Shaping a nanobody against a bacterial cupin protein

Our target is an (S)-ureidoglycine aminohydrolase cupin domain-containing protein from Burkholderiales.

Here is its sequence: MSKLIRIETQDLSRAKSGKPSRPISGNTTYLTLESFTASNDQLSSGVWEATAGSFRSNCAGYVEFCHILEGRCRVVDPDGTSHSFAAGDSFVLPEGFTGHWEVDERVKKVFFIAQTNSSGA

And here is the starting nanobody, numbered sequentially rather than by an antibody scheme: EVQLVESGGGVVQPGGSLRLSCAASGFTFSDYQMSWVRQAPGKGPEWVSRISKSGSYSYYADSVKGRFTISRDNSKNTLYLQMNSLRPEDTALYYCARWSYHDPMNTSSSQGTLVTVSS

Here is the predicted structure of the unmutated complex.
Amino acid sequence: MSKLIRIETQDLSRAKSGKPSRPISGNTTYLTLESFTASNDQLSSGVWEATAGSFRSNCAGYVEFCHILEGRCRVVDPDGTSHSFAAGDSFVLPEGFTGHWEVDERVKKVFFIAQTNSSGA
Amino acid sequence: EVQLVESGGGVVQPGGSLRLSCAASGFTFSDYQMSWVRQAPGKGPEWVSRISKSGSYSYYADSVKGRFTISRDNSKNTLYLQMNSLRPEDTALYYCARWSYHDPMNTSSSQGTLVTVSS
């Protein structure tokens, strides 16, 4: 019998830290806390928090829903179109998205990621 | 610092086999899904395979399914790729990669190992 899973968004003491592999500017660091994983690691949900800076993004092999809890960021399409987000905003990064993020103030988001079995880009 | 060191590449005839290894350090290996990515001369990177954190489930590109087997040993922080029935089009520099948010085919932590399939 499956029970609901609460997404922890406040206590990040057990979060895993990381850095973007393809930074553009600044020294962004991030914390990721996965509260939920399923379907042999194909599905995950949790919270992600990142310090100001910018980095490239490649959603090869997955789609991601994002909901911003705190802070401000911009997500820039491959054609250069910039989209601004702040607390309360939601968006989807579709499979194959190849743009970049600009974190303007330390941003915290809830995410849901669904991986695909496709070969990526 | 994350480091991934590949080994096991070489020159092999079509139809032959090779086993690649990847030694991981600088992170908790068992917390991450892992991938093999390859880059043929003059081409962009191509995802080859991915394995779940526990090693219980594996996923493959159509071009290698049935011929390649990904595996991991979390006690040794090592990822493997068994490549059978090799073809000339499998010739590439092979990288192991930690699957990551925003950059699932990141090869910046490794130099890769060259596989050449030629008659």
């Amino acid at each position: 019998m499956s029970k609901l899973i609460r997404i922890e968004t406040q206590d990040l003491s057990r979060a895993k830290s990381g850095k973007p592999s393809r930074p553009i500017s600044g020294n962004t660091t991030y914390l990721t806390l996965e509260s939920f994983t399923a379907s042999n690691d194909q599905l995950s949900s949790g919270v992600w928090e990142a310090t100001a800076g910018s980095f490239r993004s490649n959603c090869a092999g997955y789609v991601e829903f994002c909901h911003i809890l705190e802070g401000r960021c911009r997500v820039v399409d491959p054609d250069g179109t910039s989209h601004s987000f702040a607390a309360g905003d939601s968006f989807v990064l579709p499979e194959g998205f190849t743009g970049h993020w600009e974190v303007d103030e330390r941003v915290k988001k809830v995410f849901f990621i669904a991986q695909t079995n496709s070969s990526g880009a | 610092e994350v480091q991934l060191v590949e080994s096991g590449g070489g020159v092999v005839q079509p139809g032959g086999s090779l086993r690649l290894s990847c030694a991981a350090s600088g992170f908790t290996f068992s917390d991450y899904q892992m991938s093999w990515v390859r880059q043929a001369p003059g081409k962009g990177p191509e995802w080859v395979s991915r394995i779940s954190k526990s090693g219980s489930y594996s996923y493959y590109a159509d071009s290698v399914k049935g011929r390649f087997t990904i595996s991991r040993d979390n006690s040794k922080n090592t990822l493997y790729l068994q490549m059978n029935s090799l073809r000339p089009e499998d010739t590439a520099l092979y990288y192991c990669a930690r699957w990551s948010y925003h950059d699932p085919m990141n090869t910046s932590s490794s130099q890769g190992t060259l596989v050449t399939v030629s008659s």

Every structure and binding effect I describe is a computed prediction, not a laboratory measurement.

We begin with H102R. The binder's H102 nestles against target F55, S57 and W101 and hydrogen bonds with S57, N58 and Y62. The prediction for H102R: a worse binder. The candidate finds no reliable pose, so I can only suggest that long, charged arginine fits poorly where a compact ring sat.

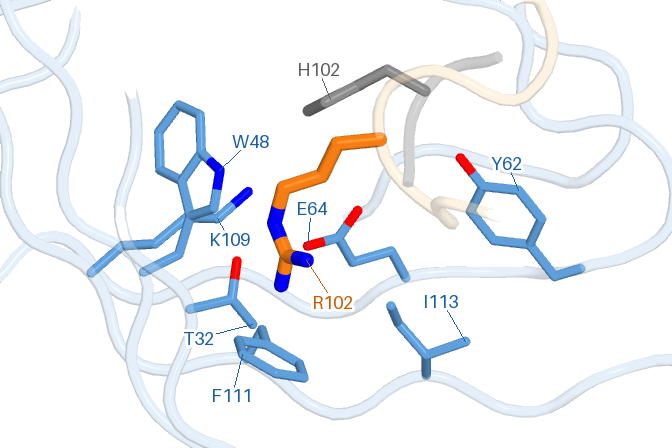
H102R, with the old side chain gray, the new one orange, and target residues including W48, Y62 and K109 blue. Only one of the repeated predictions is pictured each time, with dashes for its possible hydrogen bonds; only those that persist from model to model count as bonds in the text.

Next is Q33D. The binder's Q33 hydrogen bonds to target Q115 and the backbone of D41. With Q33D on the binder, predicted binding is down against the parent sequence, our best design so far. Again no dependable pose emerges. Aspartate cannot donate those hydrogen bonds, and target D41 may repel it.

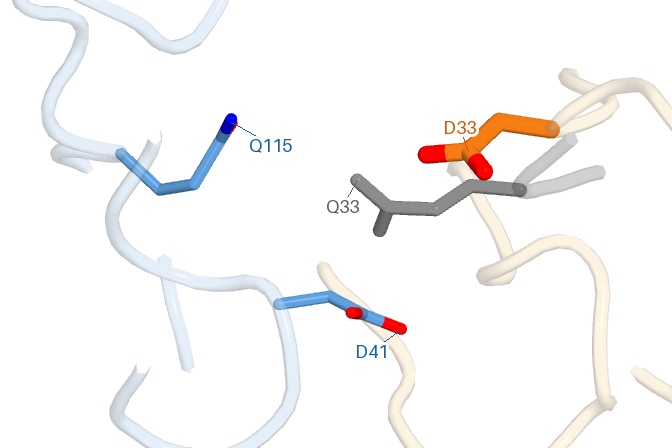
Q33D beside target D41 and Q115.

S108V changes a serine that only grazes target S21. This candidate's predicted affinity is similar to that of the parent sequence. Valine makes no lasting contact, and although the pose shifts, this position seems to contribute little.

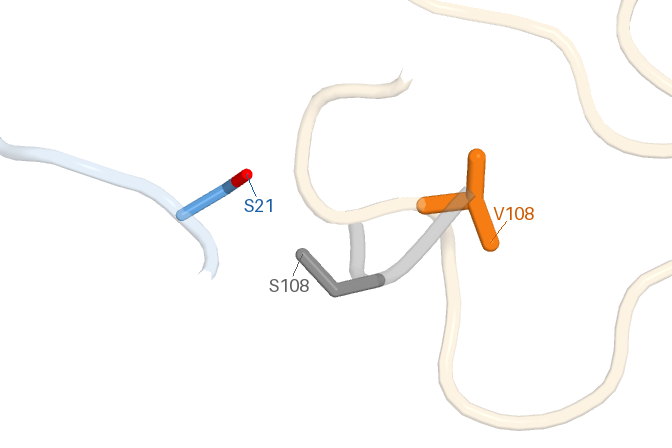
S108V with target S21.

N106Q lengthens an asparagine that rests on target S21 and hydrogen bonds to it. When we assess N106Q, the modelled binder performs like the parent sequence. In a shifted pose, glutamine bonds instead to target Y30 and the backbone of K19, apparently an even trade.

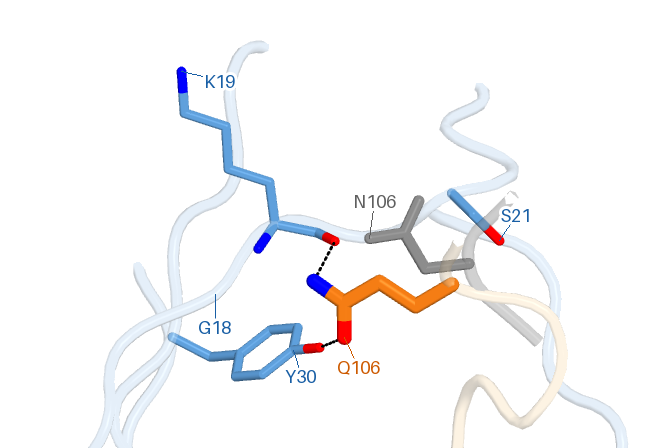
N106Q near target K19, S21 and Y30, with the old binder laid onto the new pose.

M105F replaces a methionine that brushes target N58 and A60. Introduced into this binder, M105F is neutral for predicted binding. Phenylalanine leans on target N58 and its backbone bonds to S21, but binder Y101 loses contact with target W48 and E64, perhaps cancelling the gain.

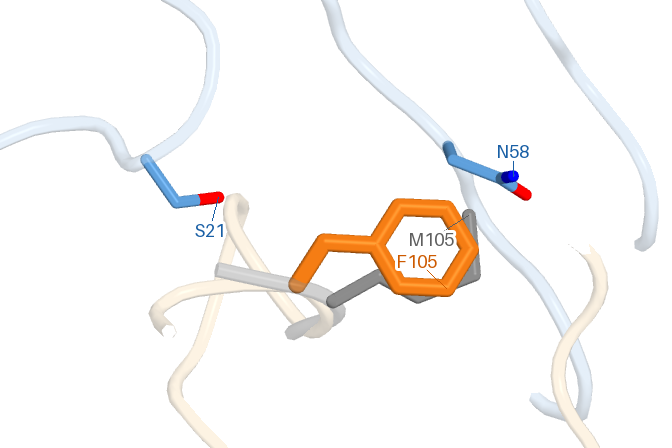
M105F near target S21 and N58, with the old binder overlaid on the new pose.

Still on the starting sequence, we try N106D, putting a charge on the residue that bonds to target S21. The computed result: a better binder. Aspartate stays against S21 without the hydrogen bond, so the contacts don't explain the gain. Attraction to the neighbouring target R22 is plausible, though no salt bridge appears. We carry N106D forward.

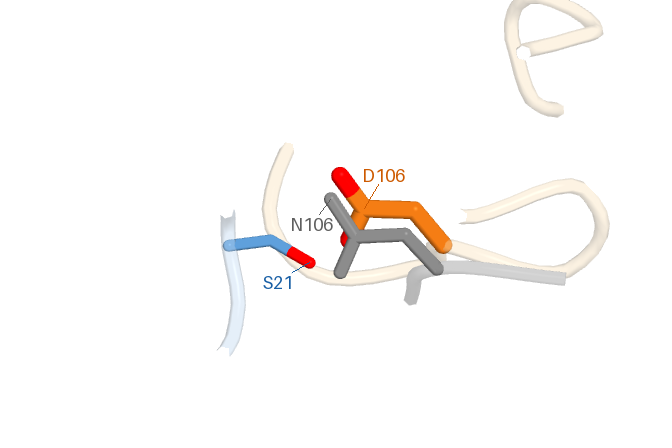
N106D beside target S21.

Y57G removes a tyrosine ring lying against target N40. With Y57G on the binder, predicted binding is up against the parent sequence. Glycine hardly reaches N40, but binder S52 now settles against target N40 and D41. Shedding the ring may let this loop sit more comfortably. Y57G joins N106D in the parent sequence.

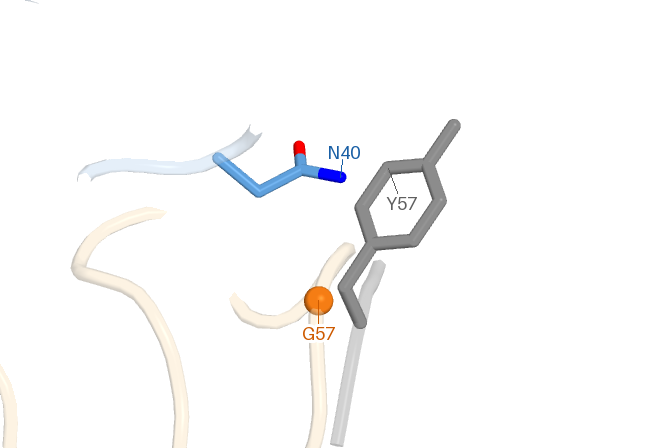
Y57G beside target N40.

S52K replaces that small serine, next to target N40 and D41, with a long, positive side chain. This candidate's expected affinity is far lower than that of the parent sequence. Lysine adds hydrogen bonds to target Q42 and Q115, yet neither it nor binder Q33 now packs against target D41, and binder R50 stops packing against target Q115. It probably crowds its neighbours.

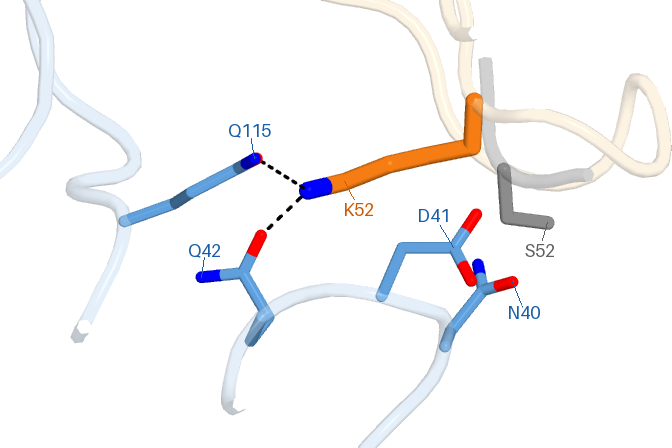
S52K among target N40, D41, Q42 and Q115.

Now D103H. The binder's D103 forms a salt bridge with target R22 and hydrogen bonds to the side chain and backbone of S21. On assessment, the modelled binder underperforms the parent sequence. Histidine rests on target Y30 instead, which seems a poor substitute for a charge pair reinforced by hydrogen bonds.

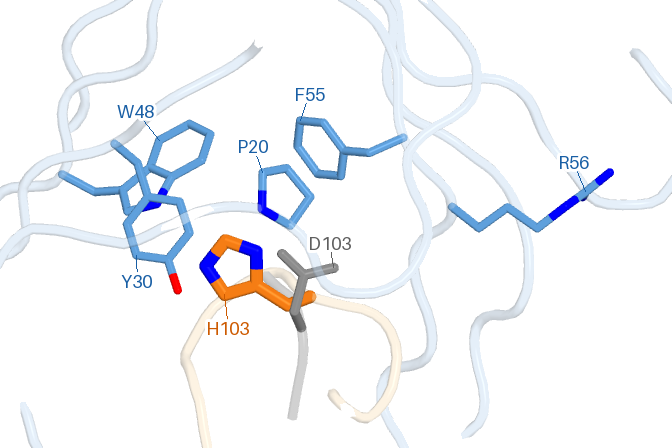
D103H near target P20, Y30 and F55, with the old binder superimposed on the new pose.

P104Q alters a proline tucked against target N58, A60 and Y62. Introduced here, P104Q is a large setback for predicted binding. Glutamine still touches A60 and Y62, and even bonds to the A60 backbone, but loses N58. Proline restricts the backbone, so it may also have held the binding loop in shape.

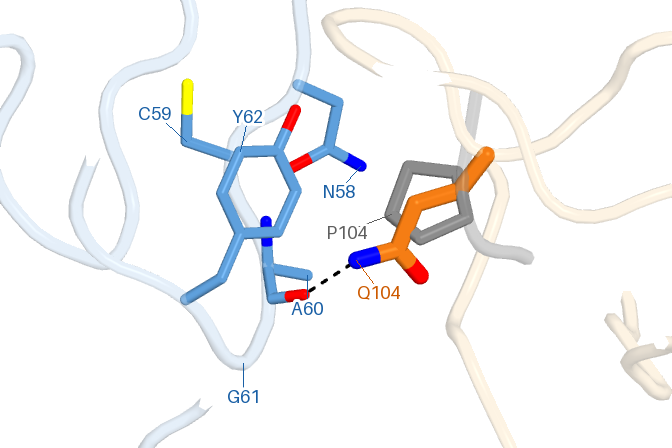
P104Q beside target N58, A60 and Y62.

W99V shrinks a tryptophan that lies against target Y62 and Q115. The prediction: a much worse binder. Valine keeps no stable contact, and binder H102 loses interactions with target R22, F55 and S57. The broad ring likely both covers target surface and supports the rest of its loop.

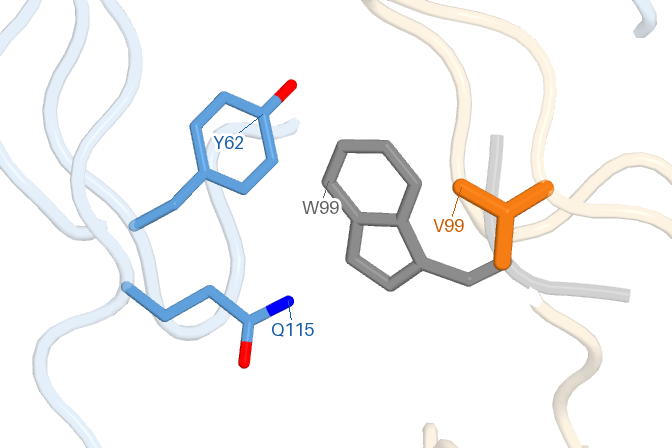
W99V with target Y62 and Q115.

Consider K53N. The binder's K53 makes a salt bridge with target E34, lies along target D41 and bonds to it through its own backbone. With K53N on the binder, computed binding is sharply down against the parent sequence. Asparagine only skims D41, and presumably lacks both the reach and the charge to engage E34.

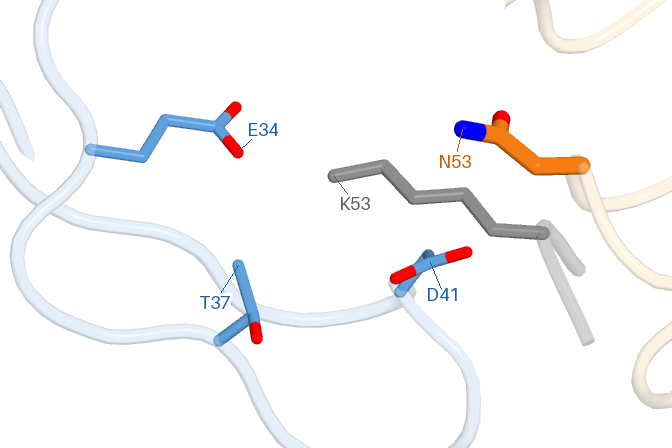
K53N near target E34, T37 and D41.

S52T adds a methyl group to the serine against target N40 and D41. This candidate's predicted affinity is far lower than that of the parent sequence. Threonine touches the same residues, so the contacts offer little explanation. Taken with lysine, it suggests there is little room beyond serine.

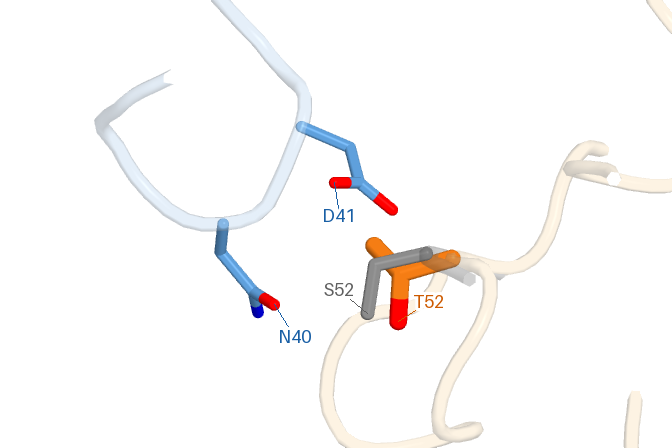
S52T beside target N40 and D41.

Q33H puts a ring in place of the glutamine that touches target D41 and bonds to its backbone. When we assess Q33H, the modelled binder falls far short of the parent sequence. Histidine keeps the touch but loses the bond, while binder S52 and K53 each lose some packing. As with aspartate, glutamine's flexible amide seems hard to replace.

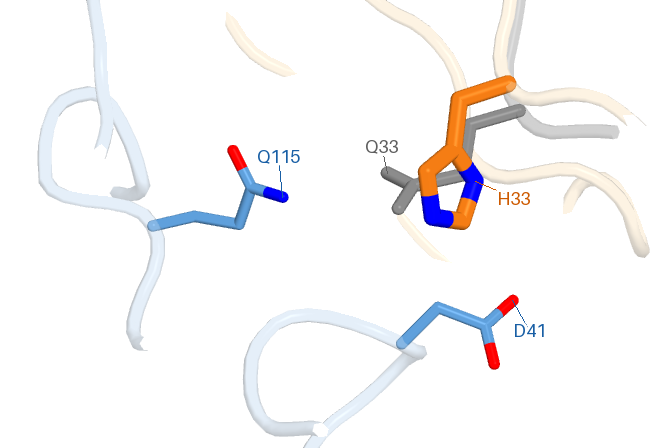
Q33H beside target D41 and Q115.

Y101I swaps out a tyrosine that contacts target W48, E64, K109 and I113, hydrogen bonding to the charged pair. Introduced into this binder, Y101I is an improvement for predicted binding. Isoleucine sits against target F111 and I113, and a compact hydrocarbon probably suits that hydrophobic strand surface. The tyrosine's hydrogen bonds come and go in earlier candidates, so they may be worth little. We keep Y101I.

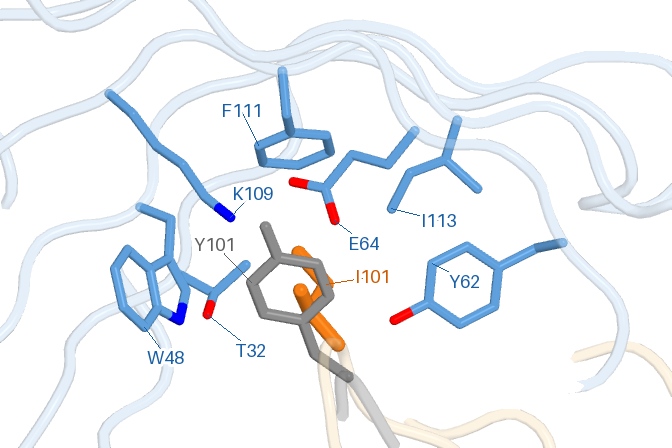
Y101I among target W48, E64, K109, F111 and I113.

D106H exchanges the aspartate resting on target S21 for histidine. The computed result: a worse binder than the parent sequence. Histidine still touches S21, so that contact doesn't explain it. A preference for negative charge would fit, since aspartate also beats asparagine, and glutamine only matches asparagine.

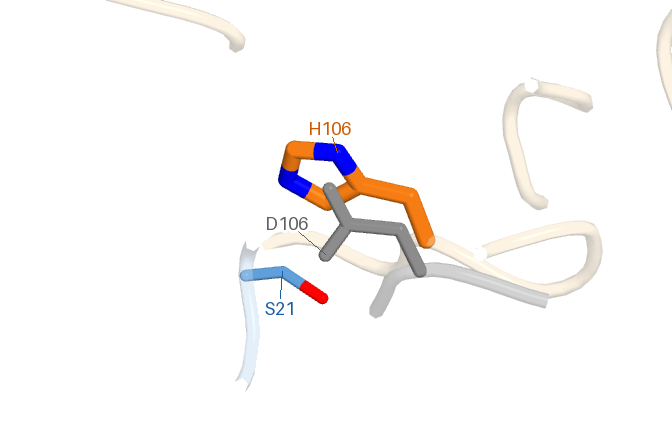
D106H beside target S21.

The best design overall therefore carries Y57G/Y101I/N106D. It is predicted to bind far better than the start, with a confidently modelled interface.

Here is its sequence: EVQLVESGGGVVQPGGSLRLSCAASGFTFSDYQMSWVRQAPGKGPEWVSRISKSGSGSYYADSVKGRFTISRDNSKNTLYLQMNSLRPEDTALYYCARWSIHDPMDTSSSQGTLVTVSS

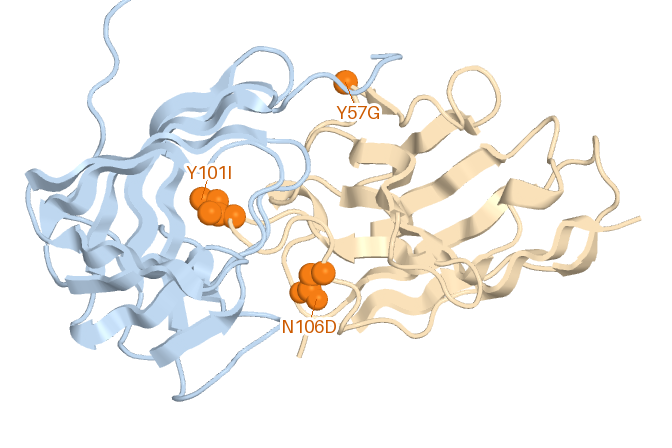
The whole final complex, with the target pale blue, the binder pale orange, and the changes Y57G/Y101I/N106D as orange spheres.

So what does this target want? In the binder's long third loop, the predictions favor a large aromatic at 99 against target Y62 and Q115, and a compact hydrophobic residue at 101 against target F111 and I113. They favor histidine at 102 beside target F55 and W101, aspartate at 103 for target S21 and R22, proline at 104 against target N58 and Y62, and a small acidic residue at 106.

Around the target's N40 and D41 loop, they favor a binder with glutamine at 33, serine at 52, glycine over tyrosine at 57, and lysine at 53 to reach target E34. Binder positions 105 and 108 tolerate the edits tried. The predictions argue against enlarging 52, shrinking 99, putting arginine at 102 or breaking the salt bridges at 53 and 103, and against accepting a new hydrogen bond at the cost of a snug fit.